# Side-chain replacements in a minibinder against a DUF86 domain-containing protein

The binder covers a mostly helical surface on a DUF86 domain-containing protein from Methanoregulaceae. The site includes a loop between helices and mixes nonpolar side chains with polar and charged ones.

Target sequence: MTDRSPVLYLSEIVASMDKIERYVAGVSYDEFVRQEQLVDAVERNIEKIGEAAAAIPEQIRKDHPEVPWKTIVGLRNKVIHHYFAVDREVIYQIAVKNIPETKAKIEKILRDYSR

Starting sequence of the 66-residue minibinder: SEEEADARRELTPEETEQLRRGVKEFLEDQGVSPRIIAAVQEILGRPLTKRQARRVVIGIFDALWQ

Structure prediction before any mutation:
Amino acid sequence: MTDRSPVLYLSEIVASMDKIERYVAGVSYDEFVRQEQLVDAVERNIEKIGEAAAAIPEQIRKDHPEVPWKTIVGLRNKVIHHYFAVDREVIYQIAVKNIPETKAKIEKILRDYSR
Amino acid sequence: SEEEADARRELTPEETEQLRRGVKEFLEDQGVSPRIIAAVQEILGRPLTKRQARRVVIGIFDALWQ
């Protein structure tokens, strides 16, 4: 029987990435840093992405080196978010640049697993 | 604008220490060599404006995300 756990976690990653993209759609940096609840929501979803990525079996991560798994897994650490989010630009950059680039790659992986 | 003026302000010593500690902890978590971490720490210890510090941090993050 095929283990479906990787599909679950990959799907959770994409869902959290979808939320981040929707939250920041049309939102400038200046608007983003002024909206404390928005910043918190994006940070929470970044943390969830890191947690889900850490649960993906190492072999699957090795099979898809186009995704920066180690960096993504590191984003689950709330202490790192606190220090990097001091002026919130890193969080905004993740939301508007890194997430869309990486989501496309993870969606492709999901499609390959769902065949 | 107020955001642009704030971005040109130099970081305080307390802000600098907080940033250096957070970046160091993250780079250690990522397995970056102590020599590279020390070089980054030296750069972040200079009198940087908020904007300059942002550019350094984003550059580090972009390199790790590759």

All structures and binding effects here are computed predictions, and experiments might show otherwise. Each design is made from the best one so far, the incumbent, and is compared with it. Replacements always refer to binder positions.

## The target loop and its flanking helices

Design 1 combines Q18S in helix 2 with R54A in helix 4. Binder Q18 rests against target Y83, and binder R54 forms a salt bridge with target E89. With both replacements in place, predicted binding rises sharply, and this design becomes the incumbent. The serine only grazes target H82 and Y83, while the alanine sits against target V86 and E89. Binder E3 and E15 now reach target R34 and A85, respectively. Smaller side chains may let the binder settle closer, although neither replacement can be credited alone.

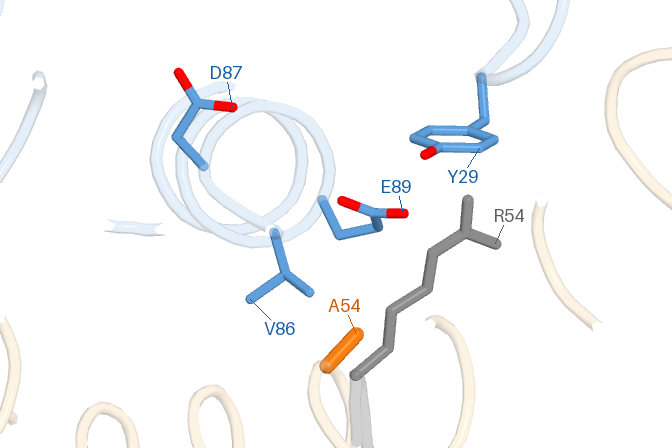
R54A is shown with the old side chain in gray, the new one in orange, and target Y29, V86, D87 and E89 in blue. Each close-up shows one of several predicted models, with close polar atoms joined by dashes; the text goes by what most predictions agree on, which may be fewer bonds.

Design 2 introduces E15I and Q30I in helix 2. Binder E15 touches target A85, and binder Q30 hydrogen-bonds to target T71 and the backbone of K70 and T71. Predicted binding after these replacements is much weaker. Binder I15 has no stable partner, and I30 merely lies against target K70. The isoleucine side chain cannot form hydrogen bonds, which probably contributes.

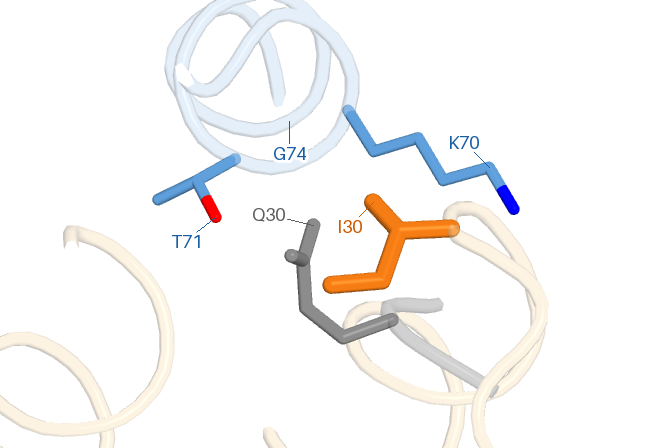
Q30I is shown beside target K70, T71 and G74.

Design 3 makes L19I and D29P, also in helix 2. Binder L19 contacts target F84 and shares a backbone hydrogen bond with Y83, while binder D29 skims target K70 and G74. The pair is predicted to destabilize the complex greatly. The isoleucine meets target Y83, the binder shifts, and its Q30 loses the bond to the target K70 backbone. Proline, which lacks a backbone NH, may distort the helix.

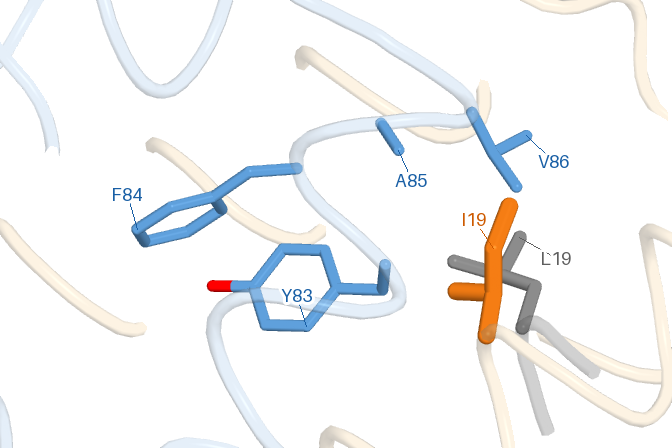
L19I faces target Y83, F84, A85 and V86.

Design 4 pairs F26Y in helix 2 with K50R in helix 4. Binder F26 covers target G74 and I80, and binder K50 brushes target A85, V86 and E89. The variant shows greatly reduced binding in the prediction. The tyrosine retains only target G74, the arginine meets target V86, and the contacts with target R34 and A85 disappear. An added hydroxyl may suit this nonpolar patch poorly.

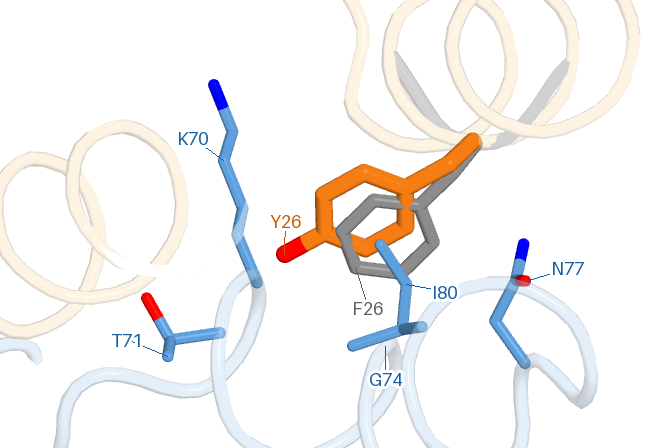
F26Y is shown near target G74, N77 and I80, with the old binder superimposed on the new pose.

Design 5 carries L19V and F61I. Binder L19 engages target Y83 and F84, while F61 in helix 4 lies against target T71, L75 and I94. According to the prediction, this variant binds better than the incumbent, which it replaces. The valine makes only glancing contact, and the isoleucine keeps just target I94. However, binder F26 now reaches target L75, and binder D62 hydrogen-bonds to target N98. Removing bulk may give these other side chains room to fit.

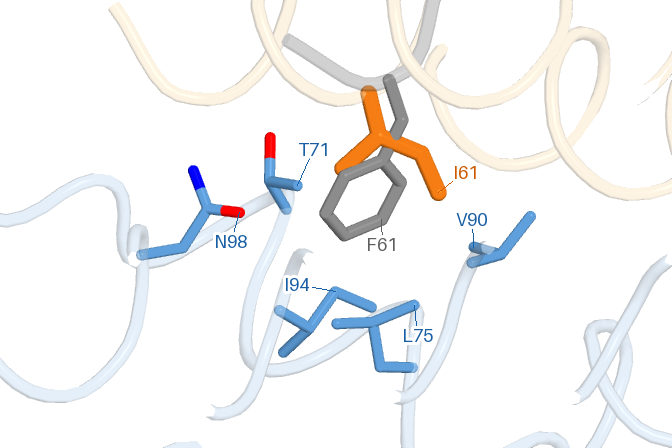
F61I appears among target T71, L75, V90, I94 and N98.

## The surface around target K70 and T71

Design 6 combines E25G with Q30F in helix 2. Binder E25 has no lasting target contact, whereas Q30 hydrogen-bonds to target T71 and the K70 backbone. With the pair in place, modelled binding falls. The phenylalanine touches both target residues and bonds to K70 through its own backbone, but the glutamine's side-chain bonds are gone. The glycine makes no stable contact and may loosen the helix.

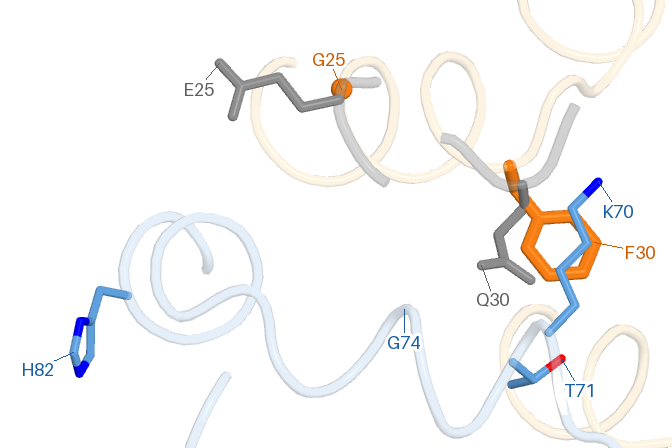
Q30F and E25G are drawn with target K70, T71, G74 and H82.

Design 7 makes Q30H and L64S. Both original residues hydrogen-bond to target T71, with L64 of helix 4 using its backbone. Computed binding after the change is much weaker. The serine preserves the leucine's contacts, and the histidine bonds to target T71 but not to the K70 backbone. Binder F26 and I61 lose target L75 and I94, respectively, so poorer nonpolar packing may add to the cost.

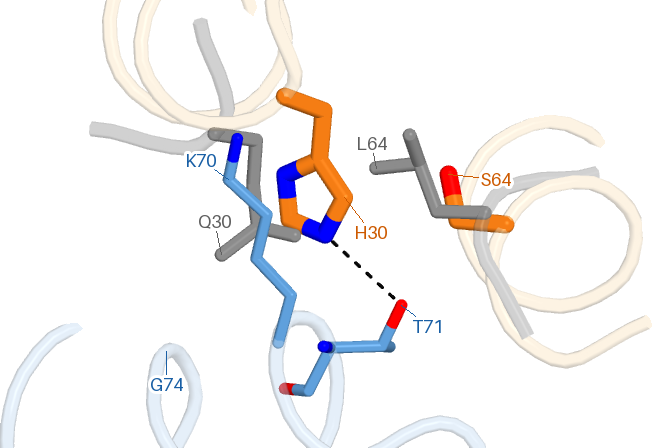
Q30H and L64S appear with target K70, T71 and G74.

Design 8 introduces E15R and Q30R, replacing side chains that meet target A85 and the target K70–T71 segment, respectively. The expected outcome is a strongly destabilized complex. Binder R15 gains a hydrogen bond to the target A85 backbone, but binder R30 only leans on target K70. Lost hydrogen bonds and a positive charge beside a lysine are plausible causes.

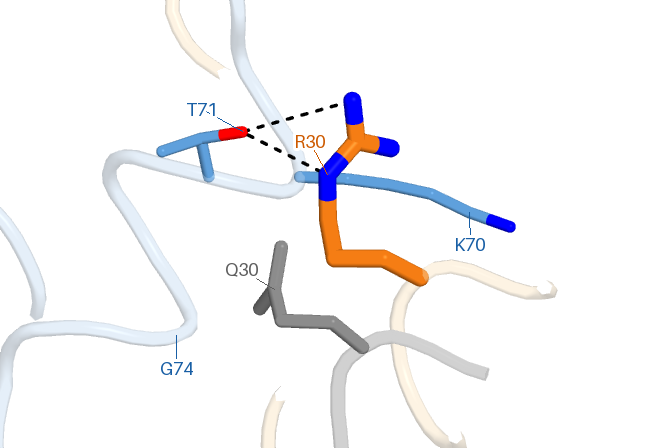
Q30R lies beside target K70, T71 and G74.

Design 9 places V57M and W65H in helix 4. Binder V57 touches target V90. Binder W65 fills a pocket formed by target P68, T71, I72, L75, I94 and N98, and hydrogen-bonds to target T102. The variant shows a large reduction in predicted binding. The methionine adds contact with target Y83, but the histidine loses target I72, L75, I94 and T102. Its smaller, more polar ring probably leaves the pocket underfilled.

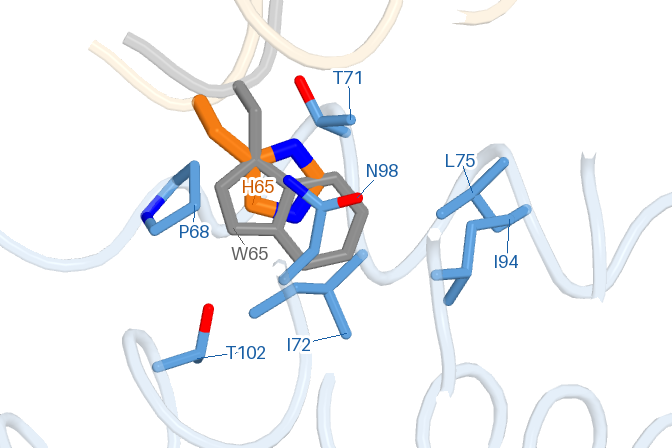
W65H is shown with target P68, T71, I72, L75, I94, N98 and T102.

Design 10 combines F26I and W65N, replacing the ring over target G74 and L75 and the ring in the pocket. According to the prediction, it binds far worse than the incumbent. No reliable bound arrangement emerges, so new contacts cannot be assigned. Removing both aromatic groups presumably sacrifices much buried surface.

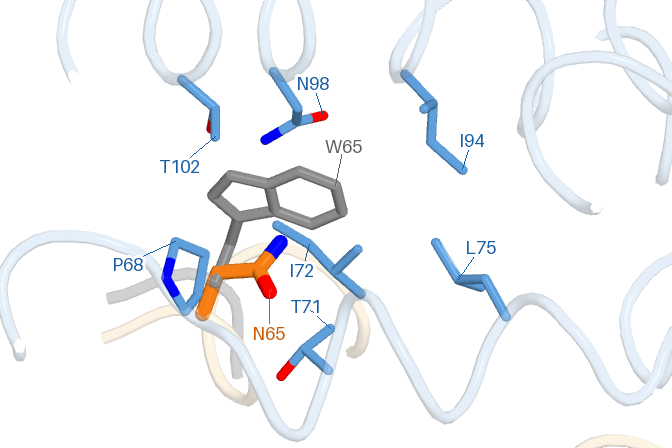
W65N is superimposed on the earlier design's pose, near target P68, I72, L75, I94 and T102.

## The interface rim and the helix 4 face

Design 11 makes V19D and G22Y in helix 2. Both original residues lightly touch target Y83, and the valine also grazes target V86. With these replacements in place, predicted binding stays about level, and the incumbent is retained. The aspartate hydrogen-bonds to the backbone of target A85 and V86, and the tyrosine lies against target K78 and F84. The cost of stripping water from a carboxylate may offset these gains.

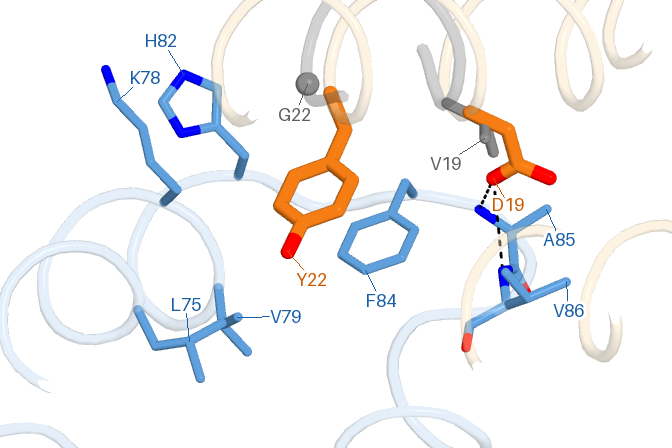
V19D and G22Y face target K78, F84, A85 and V86.

Design 12 carries L11K and L64K. Binder L11 lies in a loop without persistent target contact, while L64 rests on target T71. Predicted binding after the change is weaker. Binder K11 likewise has no partner, and K64 keeps the packing and backbone bond to target T71. These contacts do not explain the decline, although binder A54 does lose target V86.

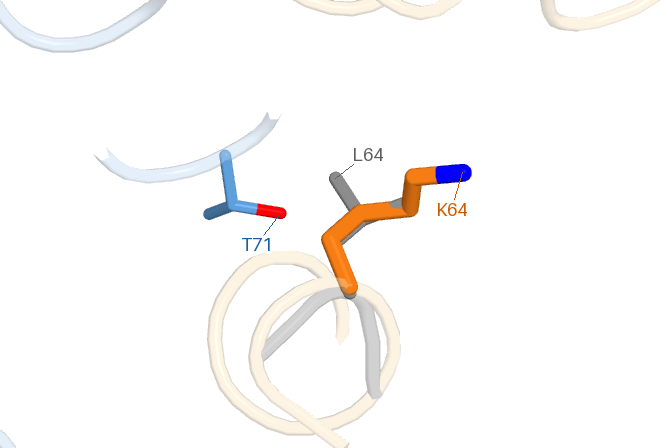
L64K is shown next to target T71.

Design 13 pairs E3H in helix 1 with A53L in helix 4. Binder E3 contacts target D30 and forms a salt bridge with R34, while binder A53 just reaches target V86. The pair is computed to destabilize the complex. The histidine meets target V33 and R34, and the leucine meets target Y83, but contacts with target L75, A85 and V86 lapse elsewhere. The bulkier leucine may disturb how the binder sits.

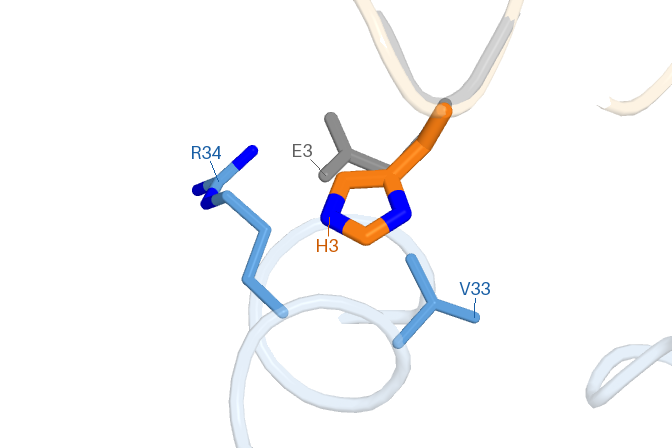
E3H is shown beside target V33 and R34, with the old binder superimposed on the new pose.

Design 14 combines G22Y and Q30R. The glycine scarcely contacts target Y83, and the glutamine bonds to target K70 and T71. The variant shows reduced binding in the model. The tyrosine lies against target K78, V79 and F84, while the arginine touches target K70 and T71 without hydrogen bonds. As in design 8, losing the glutamine's bonds is a likely cost.

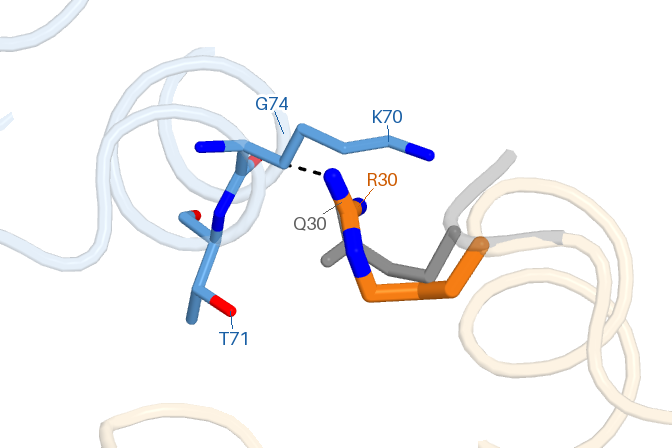
Q30R is drawn with target K70, T71 and G74.

Design 15 introduces I58W and D62Q in helix 4. Binder I58 contacts target E89, V90 and Q93, while binder D62 forms a salt bridge with target K97 and a hydrogen bond with N98. The prediction has this variant binding far worse than the incumbent. The tryptophan keeps only target V90, the glutamine disengages, and the binder moves. Excess bulk and the missing negative charge could both contribute.

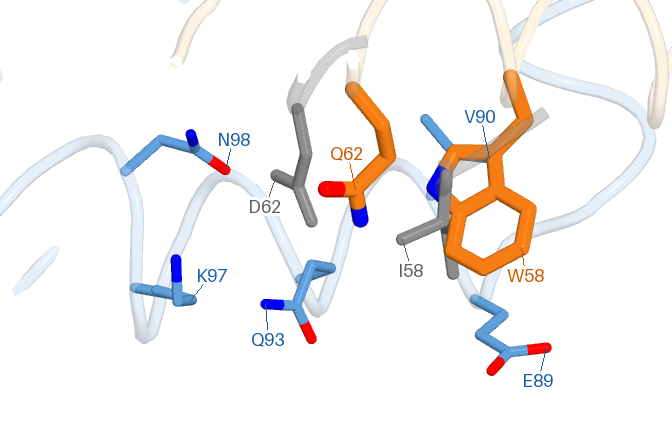
I58W and D62Q face target E89, V90, Q93, K97 and N98.

Design 16 makes E3V and G22Y. Binder E3 contacts target D30 and pairs with the charge of R34, while binder G22 grazes target Y83. With both in place, predicted binding rises, giving a new incumbent. The valine gives up the salt bridge but fits against target D30, V33 and R34. The tyrosine covers target K78 and F84, and binder S18 gains a hydrogen bond to the target A85 backbone. Broader packing probably helps, though neither replacement is tested alone.

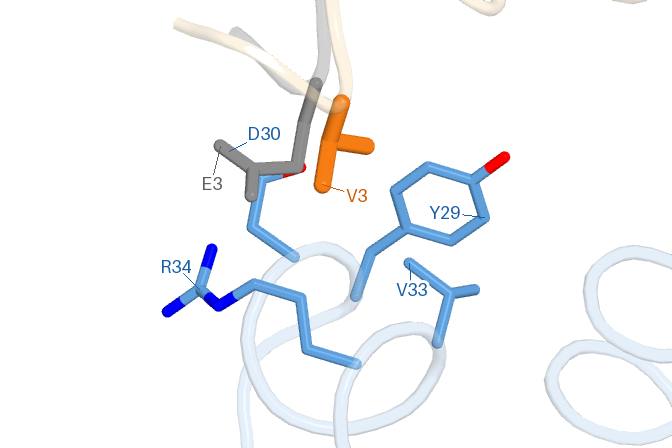
E3V appears beside target Y29, D30, V33 and R34.

## Contacts along binder helices 2 and 4

Design 17 combines Y22G and A53S. Binder Y22 rests on target K78 and F84, and binder A53 skims target V86. Modelled binding after the change is weaker. Both new residues make only marginal contact, and the binder shifts, losing its interactions with target A85. This is consistent with the tyrosine steadying helix 2, although the serine may share responsibility.

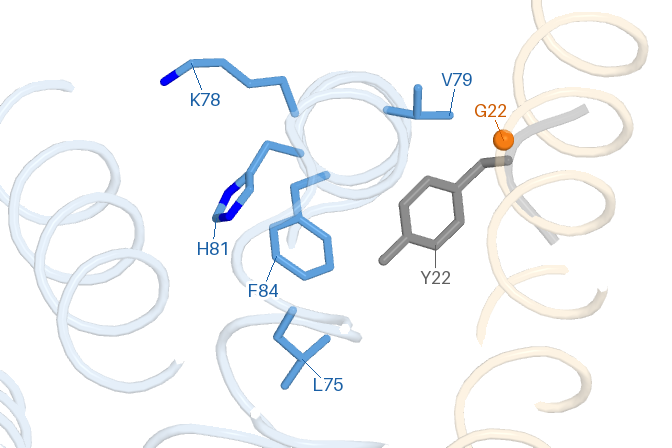
Y22G is shown with target L75, K78, V79, H81 and F84.

Design 18 carries K50I and W65Y. Binder K50 now touches target V86 and forms a salt bridge with E89, while binder W65 occupies its pocket. The predicted outcome is a much less stable complex. The isoleucine meets target A85 and V86 but forfeits the salt bridge, and the tyrosine loses target I72, I94 and T102. Like histidine, tyrosine seems unable to span the pocket.

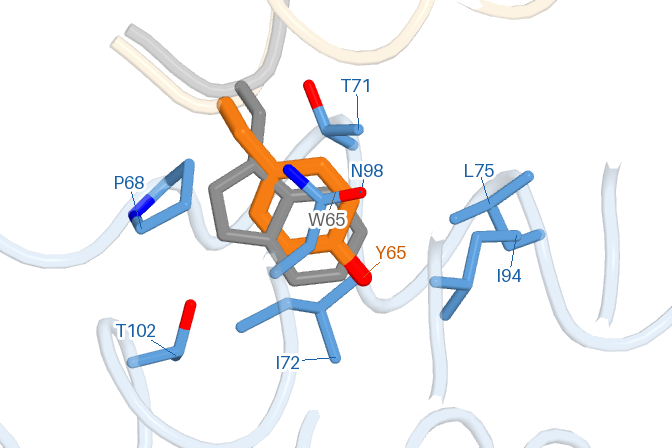
W65Y is drawn with target P68, T71, I72, L75, I94, N98 and T102.

Design 19 makes D29Y and Q30D. Binder D29 brushes target K70 and G74, and binder Q30 hydrogen-bonds to target K70 and T71. The variant shows greatly reduced predicted binding. Its placement is too uncertain for contacts to be read. Aspartate is shorter than glutamine and lacks its hydrogen-bond donor, which may matter here.

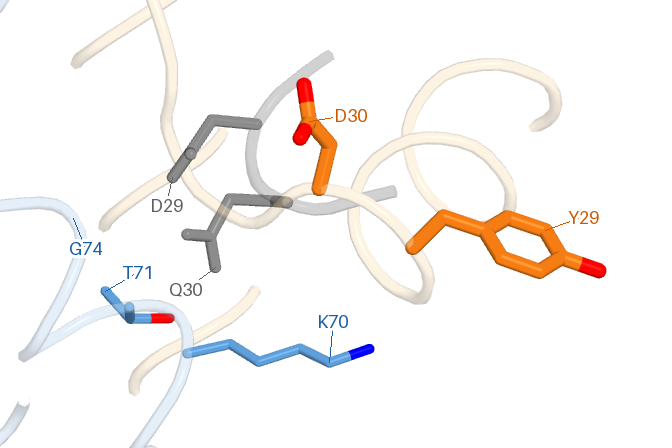
Q30D and D29Y are shown with target K70, T71 and G74.

## The interface as a whole

Design 16 is the best overall and is predicted to bind far better than the start. It carries E3V, Q18S, L19V, G22Y, R54A and F61I.

Final sequence: SEVEADARRELTPEETESVRRYVKEFLEDQGVSPRIIAAVQEILGRPLTKRQAARVVIGIIDALWQ

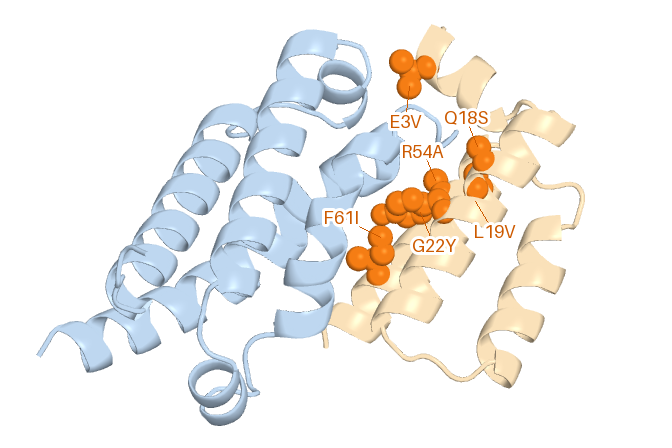
The final complex shows the target in pale blue, the binder in pale orange, and side chains that differ from the start as orange spheres.

Because replacements come in pairs, preferences at single positions remain inferences. The predictions most consistently favor tryptophan at binder position 65, filling the pocket and bonding to target T102, and glutamine at binder position 30, bonding to target K70 and T71. They also favor binder F26 over target G74 and L75, a medium aliphatic side chain at binder position 58 against target V90, and an acidic one at binder position 62 opposite target K97.

Around these anchors, the favored binder has compact side chains at positions 18, 19 and 54, isoleucine at 61, valine at 3 against target V33 and R34, and tyrosine at 22 against target K78 and F84. The predictions argue against smaller residues at binder position 65, every tested substitute at 30, a hydroxyl on the ring at 26, proline within helix 2, and extra bulk at 53 or 58.